# Fitting a helical minibinder to a bacterial glyoxalase

How does a helix cover a broad, greasy surface while accommodating the charges scattered through it? This site on a bacterial glyoxalase poses that problem: its strands and loops display methionines and aromatic rings alongside glutamates and lysines.

Target sequence: MDELYKTHGAFSWFELMTRDIAAAKDFYTKLFGWTTEDMPMEGGTYTVVKVKDKGVGGIMHMPPDAQGMPPMWGVYVTVDDVDATAKRAQELGGKIIMPPKDIPAVGRFCVIQDPQGATIAAISYVQM

Starting binder, with two helices and 63 residues: MKTKEEREFEEELEEFKKELKELEEEIKEAGDDEEERRELMAIYLFMLAALYRMKYFFKEANR

Here is the predicted structure of the unmutated complex.
Amino acid sequence: MDELYKTHGAFSWFELMTRDIAAAKDFYTKLFGWTTEDMPMEGGTYTVVKVKDKGVGGIMHMPPDAQGMPPMWGVYVTVDDVDATAKRAQELGGKIIMPPKDIPAVGRFCVIQDPQGATIAAISYVQM
Amino acid sequence: MKTKEEREFEEELEEFKKELKELEEEIKEAGDDEEERRELMAIYLFMLAALYRMKYFFKEANR
């Protein structure tokens, strides 16, 4: 897992946006053998998904204002330089949905929409 | 009593929460403009996920 956080081009985290965290946990732990750790938050729970005791992704509730959106998986790809990646994405015909932003304790990321409309996040992590 | 690292993290967390609240208001102000609402909601979801990940990563760094 730590190698994925340092490897340009590697998927390094994922998040499920769902309407029912308890049901999702029941389904995916039975299906894939994941274990989970719930972290209470002011706006709900963030459920960390683990493989061999290592956090690999999260499950979170869709806010009520997202009614028109289906439940979805988001993915993060590690990059060496988020700002360079954002610029390159635009040169390739992509759209920057969220400009590069520092996230304390995590790193720096941006959100990119490819020319066909799919979204993905590019991220670099603080040293761990 | 909280450590310096904990106080600094909490200040950063509160600033991040303020940004999220501003986005919530922008989403409400978008009204019936579905394209604008969808774009703002996408940003909001990624920022909310980042907030949750901040707390998780900070906890893991201090375990």

Nothing here is measured in a lab; every structure and outcome is a computed prediction. Each round makes two swaps in the parent, the best binder so far. Swapped positions always belong to the binder.

## The second helix and the target's strands

Round 1 logs methionine 54 to isoleucine and tyrosine 56 to valine, and predicted affinity worsens. Ile54 adds target Val106 to its contacts, while Val56 trades target Trp13 for Tyr46. Binder Phe57 also loses target Tyr5 and Trp13. Reduced aromatic packing may be the cost, or two beta-branched residues may suit the helix poorly.

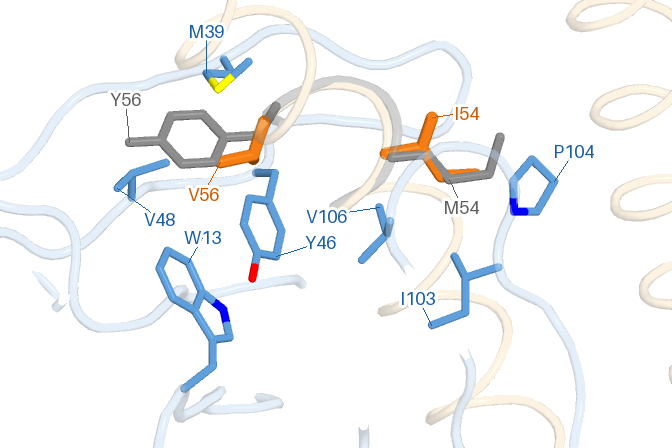
Methionine 54 to isoleucine and tyrosine 56 to valine, with old side chains gray, new ones orange, and target residues, including Trp13 and Ile103, blue. Each close-up shows one of several predicted models, with close polar atoms joined by dashes; the description keeps to bonds found in a majority of the models.

In round 2, calculations indicate that glutamate 19 to glutamine with methionine 54 to phenylalanine strongly disfavors complex formation. Position 19's salt bridge to target Lys101 becomes a hydrogen bond. Phe54 retains target Ile103 and Pro104, but binder Arg53 and Phe57 each lose a nearby contact, suggesting that a rigid ring fits less easily than methionine.

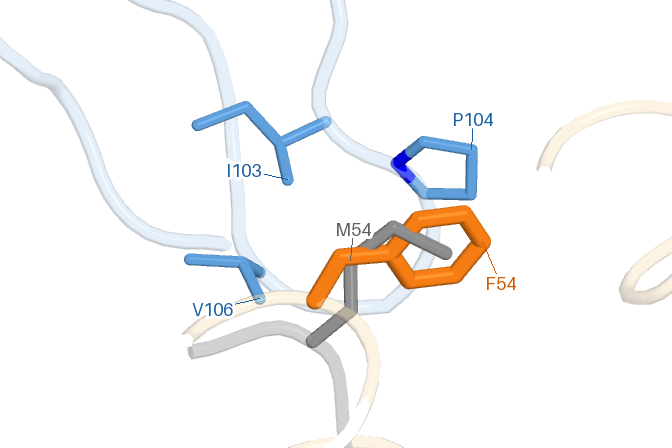
Methionine 54 to phenylalanine beside target Ile103, Pro104 and Val106.

Against the parent, round 3's variant, phenylalanine 46 to methionine with methionine 47 to tyrosine, ties on predicted affinity. Met46 keeps target Tyr76, Phe109 and Val111 but loses Ala121, while Tyr47 adds target Met98. Methionine seems an adequate hydrophobic substitute for the ring, though gains and losses could be cancelling.

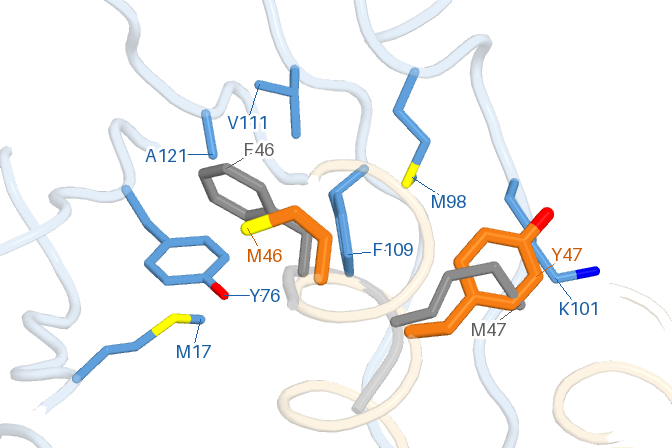
Phenylalanine 46 to methionine and methionine 47 to tyrosine among target Tyr76, Met98 and Phe109.

Once round 4 changes methionine 41 to phenylalanine and tyrosine 56 to methionine, the modelled interaction is about as strong as before. Phe41 leaves target Asp65 and gains Met17, Met62, Pro63 and Met72. Met56, like valine earlier, gives up target Trp13 for Tyr46. Better burial at one end may offset poorer packing at the other.

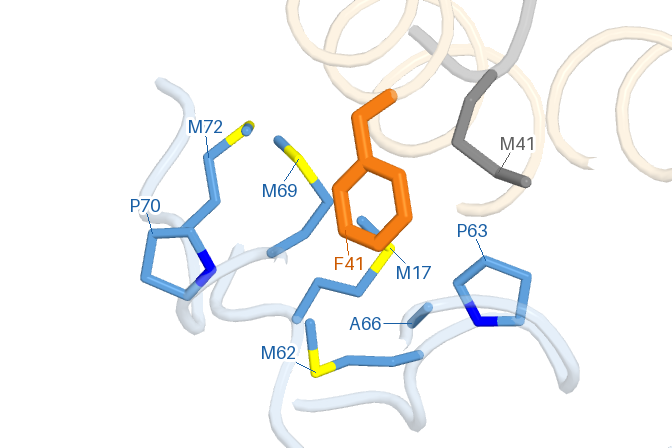
Binder methionine 41 to phenylalanine among target Met17, Met62, Met69 and Met72.

Round 5, alanine 49 to tyrosine with tyrosine 52 to leucine, is predicted to render binding far weaker. Leu52 keeps the tyrosine's partners. Where Ala49 touched only target Met60, Tyr49 also reaches target Glu15 and hydrogen-bonds to the Met17 backbone. Binder Arg53 loses its hydrogen bond to target Tyr125. Despite the added contacts, crowding at position 49 is a plausible cause.

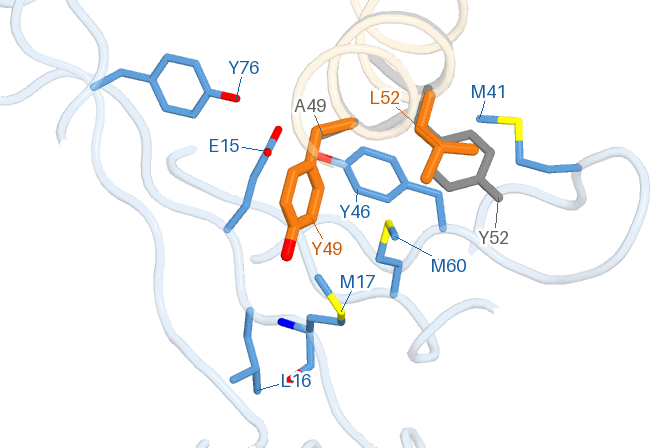
Alanine 49 to tyrosine and tyrosine 52 to leucine near target Glu15, Met17 and Met60.

Round 6 logs phenylalanine 46 to alanine and arginine 53 to asparagine, and computed affinity falls. Ala46 retains only target Phe109, probably leaving a hydrophobic hollow. Asn53 replaces arginine's contacts with hydrogen bonds to target Trp13, Glu15 and Tyr46, which apparently do not compensate. The starting design is still the parent.

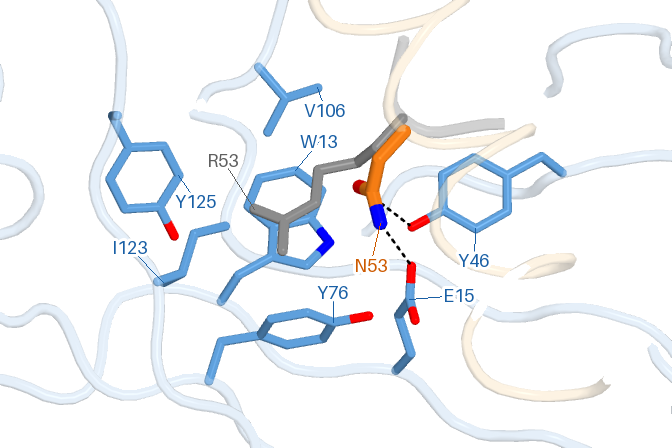
Arginine 53 to asparagine beside target Trp13, Glu15 and Tyr46.

## The first helix and the margins of the site

In round 7, calculations indicate that phenylalanine 16 to tryptophan with lysine 59 to arginine favors complex formation. The larger ring keeps target Lys101 and Ile103 and extends to Pro104. Arg59 preserves the salt bridge to target Glu37 and also lies against Met39. Either swap may help by adding surface while keeping its original chemistry. Both carry forward.

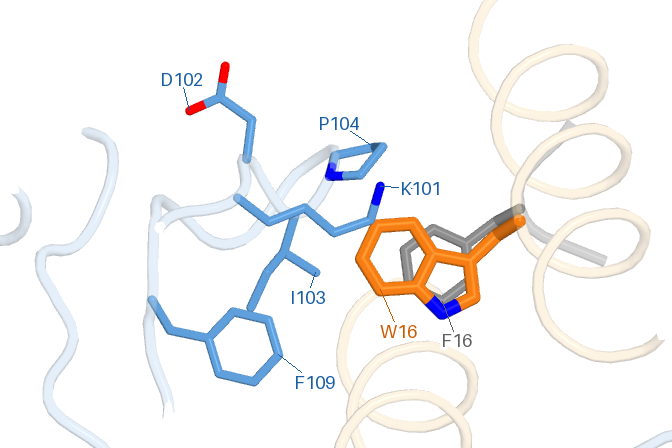
Phenylalanine 16 to tryptophan against target Lys101, Ile103 and Pro104.

Against this new parent, round 8's variant, tryptophan 16 to phenylalanine with leucine 48 to alanine, loses on predicted affinity. Position 16 gives up target Pro104, and position 48 keeps target Met60 but loses Pro63. This fits a useful role for tryptophan, although shortening the leucine could also explain it.

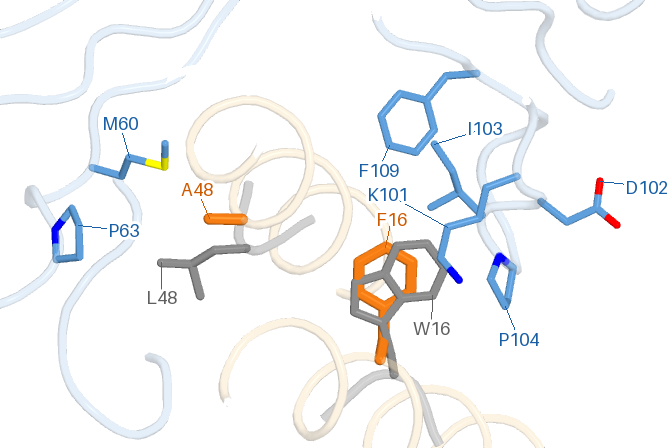
Tryptophan 16 to phenylalanine and leucine 48 to alanine, with target Met60, Pro63 and Pro104.

Once round 9 changes glutamate 12 to aspartate and alanine 42 to leucine, the modelled interaction is strengthened. Asp12 rests on target Pro104 as glutamate did. Ala42 only grazed target Ile97, whereas Leu42 reaches target Met72 and Thr119. Filling spare space is the likelier explanation, though neither swap is tested alone. Both join the parent.

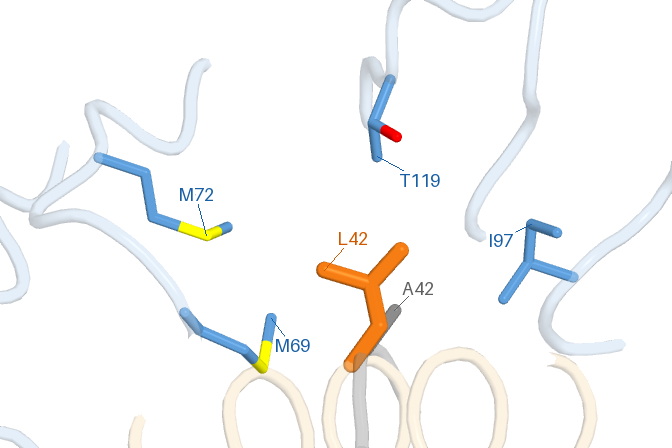
Alanine 42 to leucine among target Met72, Ile97 and Thr119.

## The center of the interface and its flanks

Round 10, phenylalanine 46 to arginine with arginine 53 to tyrosine, is expected to render the binder far less potent. In the parent, Phe46 touches target Gly74, Tyr76, Phe109, Val111 and Thr119; arginine keeps only Val111. Tyr53 gains aromatic neighbors but forfeits the salt bridge that Arg53 now makes with target Glu15. Burying a charge in the hydrophobic pocket is probably expensive.

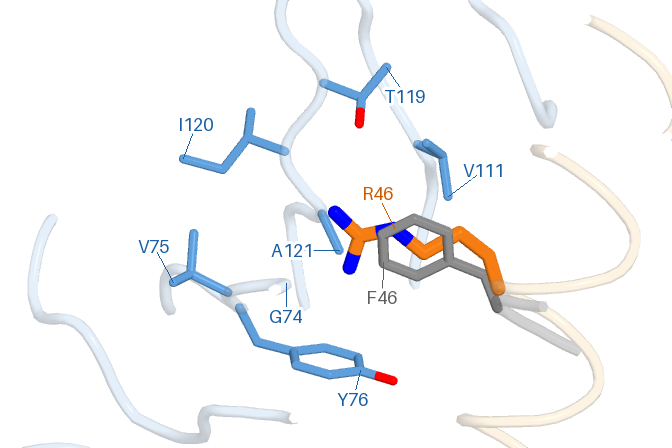
Phenylalanine 46 to arginine near target Tyr76, Val111 and Thr119.

Round 11 logs glutamate 19 to aspartate and tyrosine 52 to alanine, and predicted affinity is maintained. The shorter acid still pairs with target Lys101. Ala52 loses target Met60 but keeps the target's Met41 and Tyr46, so the ring at 52 may contribute less than its size suggests.

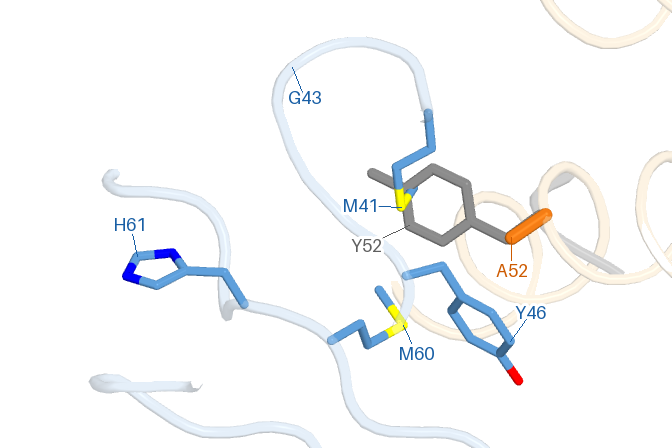
Tyrosine 52 to alanine beside target Met41, Tyr46 and Met60.

In round 12, calculations indicate that phenylalanine 46 to methionine with arginine 53 to leucine is roughly neutral toward complex formation. Met46 again occupies the pocket, exchanging target Gly74 and Thr119 for Met98. Leu53 loses the bridge to target Glu15 but lies against Trp13 and Tyr76, so nonpolar packing may replace the charge pair.

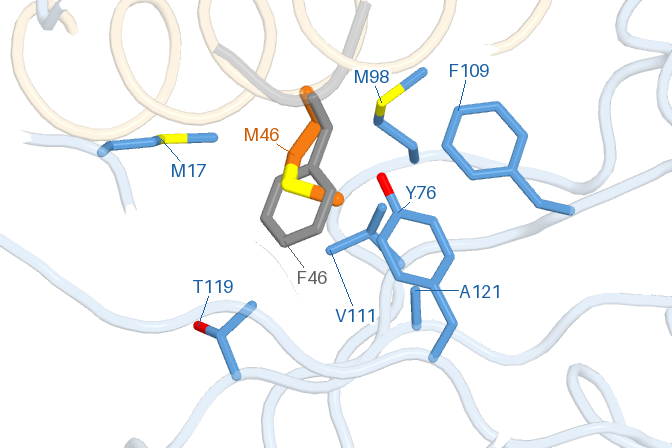
Phenylalanine 46 to methionine among target Tyr76, Met98, Phe109 and Val111.

Against the parent, round 13's variant, alanine 49 to lysine with arginine 53 to leucine, loses on computed affinity. Leu53 makes the same contacts as in the preceding tie, which casts suspicion on Lys49. It leaves target Met60 for Glu15 and Met17 without forming a salt bridge. As with tyrosine, there may be too little room.

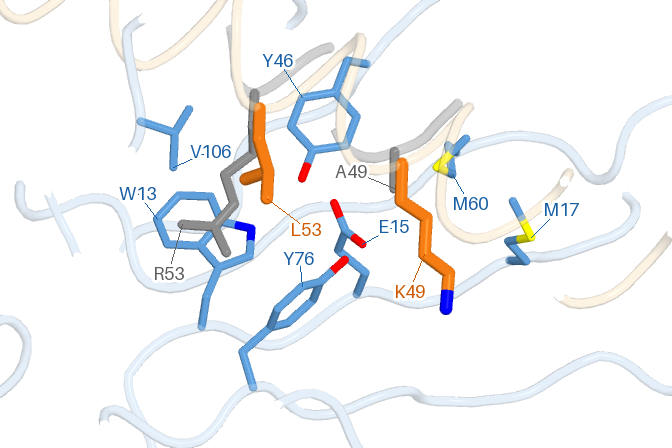
Alanine 49 to lysine and arginine 53 to leucine near target Trp13, Glu15 and Met17.

Once round 14 changes glutamate 39 to aspartate and tyrosine 52 to methionine, predicted binding is preserved. Asp39 holds the salt bridge to target Lys95 but no longer touches Ile97. Met52, like alanine, loses target Met60, again suggesting that this contact is dispensable.

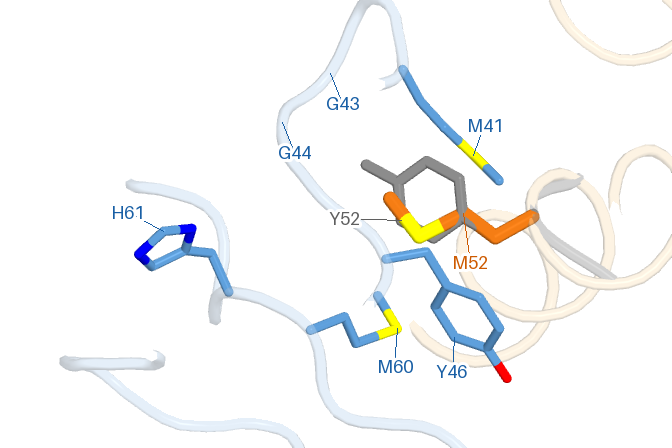
Tyrosine 52 to methionine near target Met41, Tyr46 and Met60.

Round 15, tyrosine 44 to leucine with tyrosine 52 to alanine, is expected to leave the binder about equally potent. Leu44 keeps target Pro63 and adds Asp65, while Ala52 repeats its earlier contacts. Neither binder tyrosine appears essential.

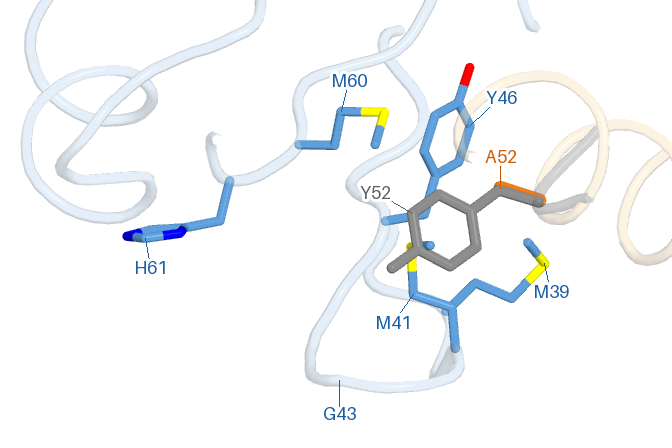
Tyrosine 52 to alanine with target Met39, Met41, Tyr46 and Met60.

Round 16 logs glutamate 39 to histidine and arginine 53 to leucine, and computed affinity holds steady. Salt bridges to target Lys95 and Glu15 both disappear, but His39 still touches target Ile97, and Leu53 meets target Trp13 and Tyr76. These charge pairs may yield little net benefit, since forming them means shedding water.

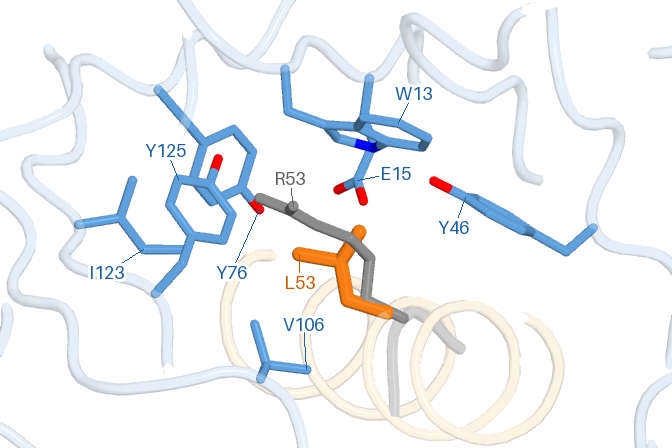
Arginine 53 to leucine beside target Trp13, Glu15 and Tyr76.

## The target's loops and charged rim

In round 17, calculations indicate that phenylalanine 9 to isoleucine with tyrosine 52 to valine disfavors complex formation. Phe9 rested on target Ala105, whereas Ile9 only brushes that loop. Val52 keeps the same partners as the tolerated alanine and methionine. That points toward position 9, although valine's low helix propensity could contribute.

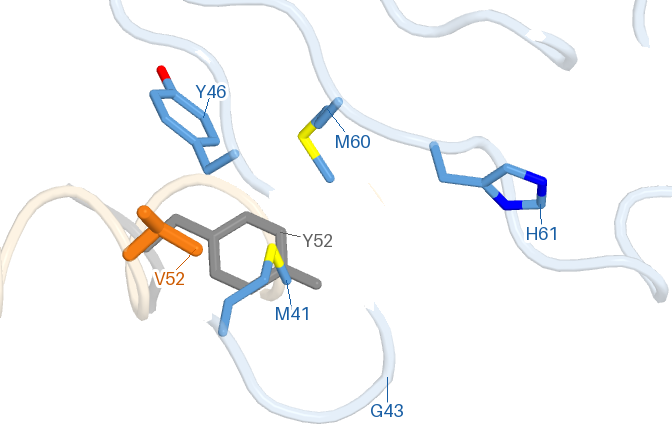
Tyrosine 52 to valine beside target Met41, Tyr46 and Met60.

Against the parent, round 18's variant, arginine 53 to phenylalanine with methionine 54 to tyrosine, loses heavily on predicted affinity. Phe53 exchanges the bridge to target Glu15 for packing against Ile123 and Tyr125, and Tyr54 adds target Val106. Binder Phe9, Leu42 and Phe46 each lose a contact, as though the adjacent rings disturb how the binder sits.

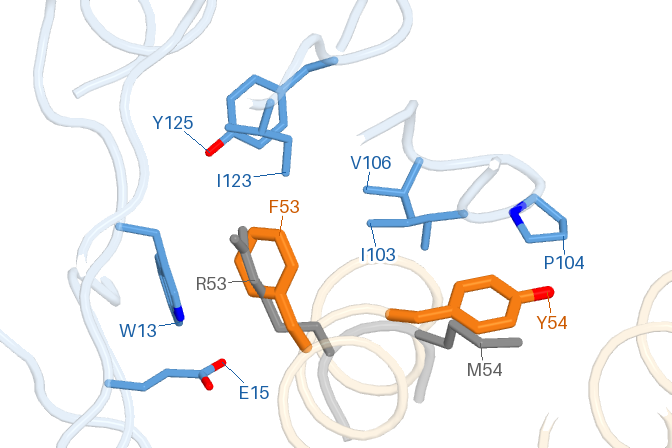
Arginine 53 to phenylalanine and methionine 54 to tyrosine near target Trp13, Val106 and Tyr125.

Once round 19 changes methionine 47 to glutamate and arginine 59 to proline, the modelled interaction is undermined. Glu47 keeps target Met98 and forms a salt bridge with Lys101. Pro59 makes no lasting contact, and target Glu37 loses its bridges to binder positions 59 and 63. Proline, lacking a backbone amide hydrogen, may fray the helix end.

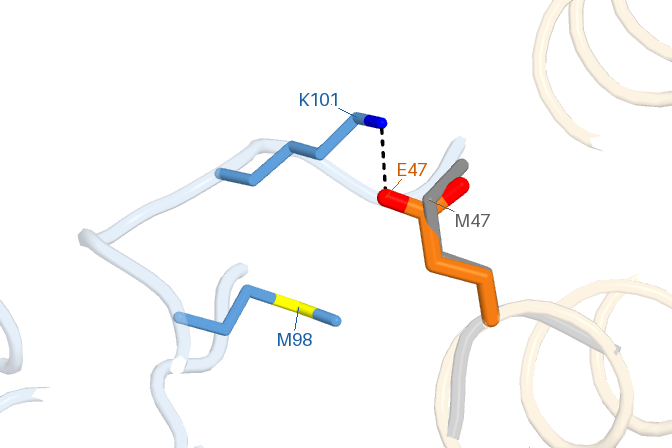
Methionine 47 to glutamate beside target Met98 and Lys101.

## The whole interface

The best design is the one from round 9, predicted to bind far better than the start. It carries glutamate 12 to aspartate, phenylalanine 16 to tryptophan, alanine 42 to leucine and lysine 59 to arginine.

Final binder: MKTKEEREFEEDLEEWKKELKELEEEIKEAGDDEEERRELMLIYLFMLAALYRMKYFFREANR

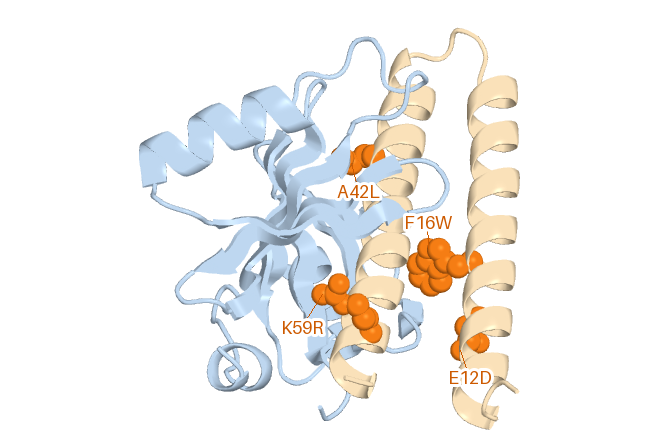
The final complex, with the target pale blue, the binder pale orange, and side chains that differ from the start as orange spheres.

The predictions favor a hydrophobic second helix lying across the target's strands, though paired swaps make each individual preference an inference. Binder position 46 suits phenylalanine or methionine, with leucine nearby at 42. Position 49 does best as small alanine, and 54 as flexible methionine. On the first helix, Phe9 and Trp16 appear useful for covering the target's stretch from Lys101 to Ala105.

At the rim, the favored binder offers an acid at 19 to target Lys101 and arginine at 59 to target Glu37. Binder position 53 accepts arginine or leucine, and 39, 44 and 52 allow some variety. The predictions argue against charge or a cavity at 46, bulk at 49, aromatic rings at 53 and 54, and proline at 59. They favor extending side chains into available space while leaving the neighbors' packing largely intact.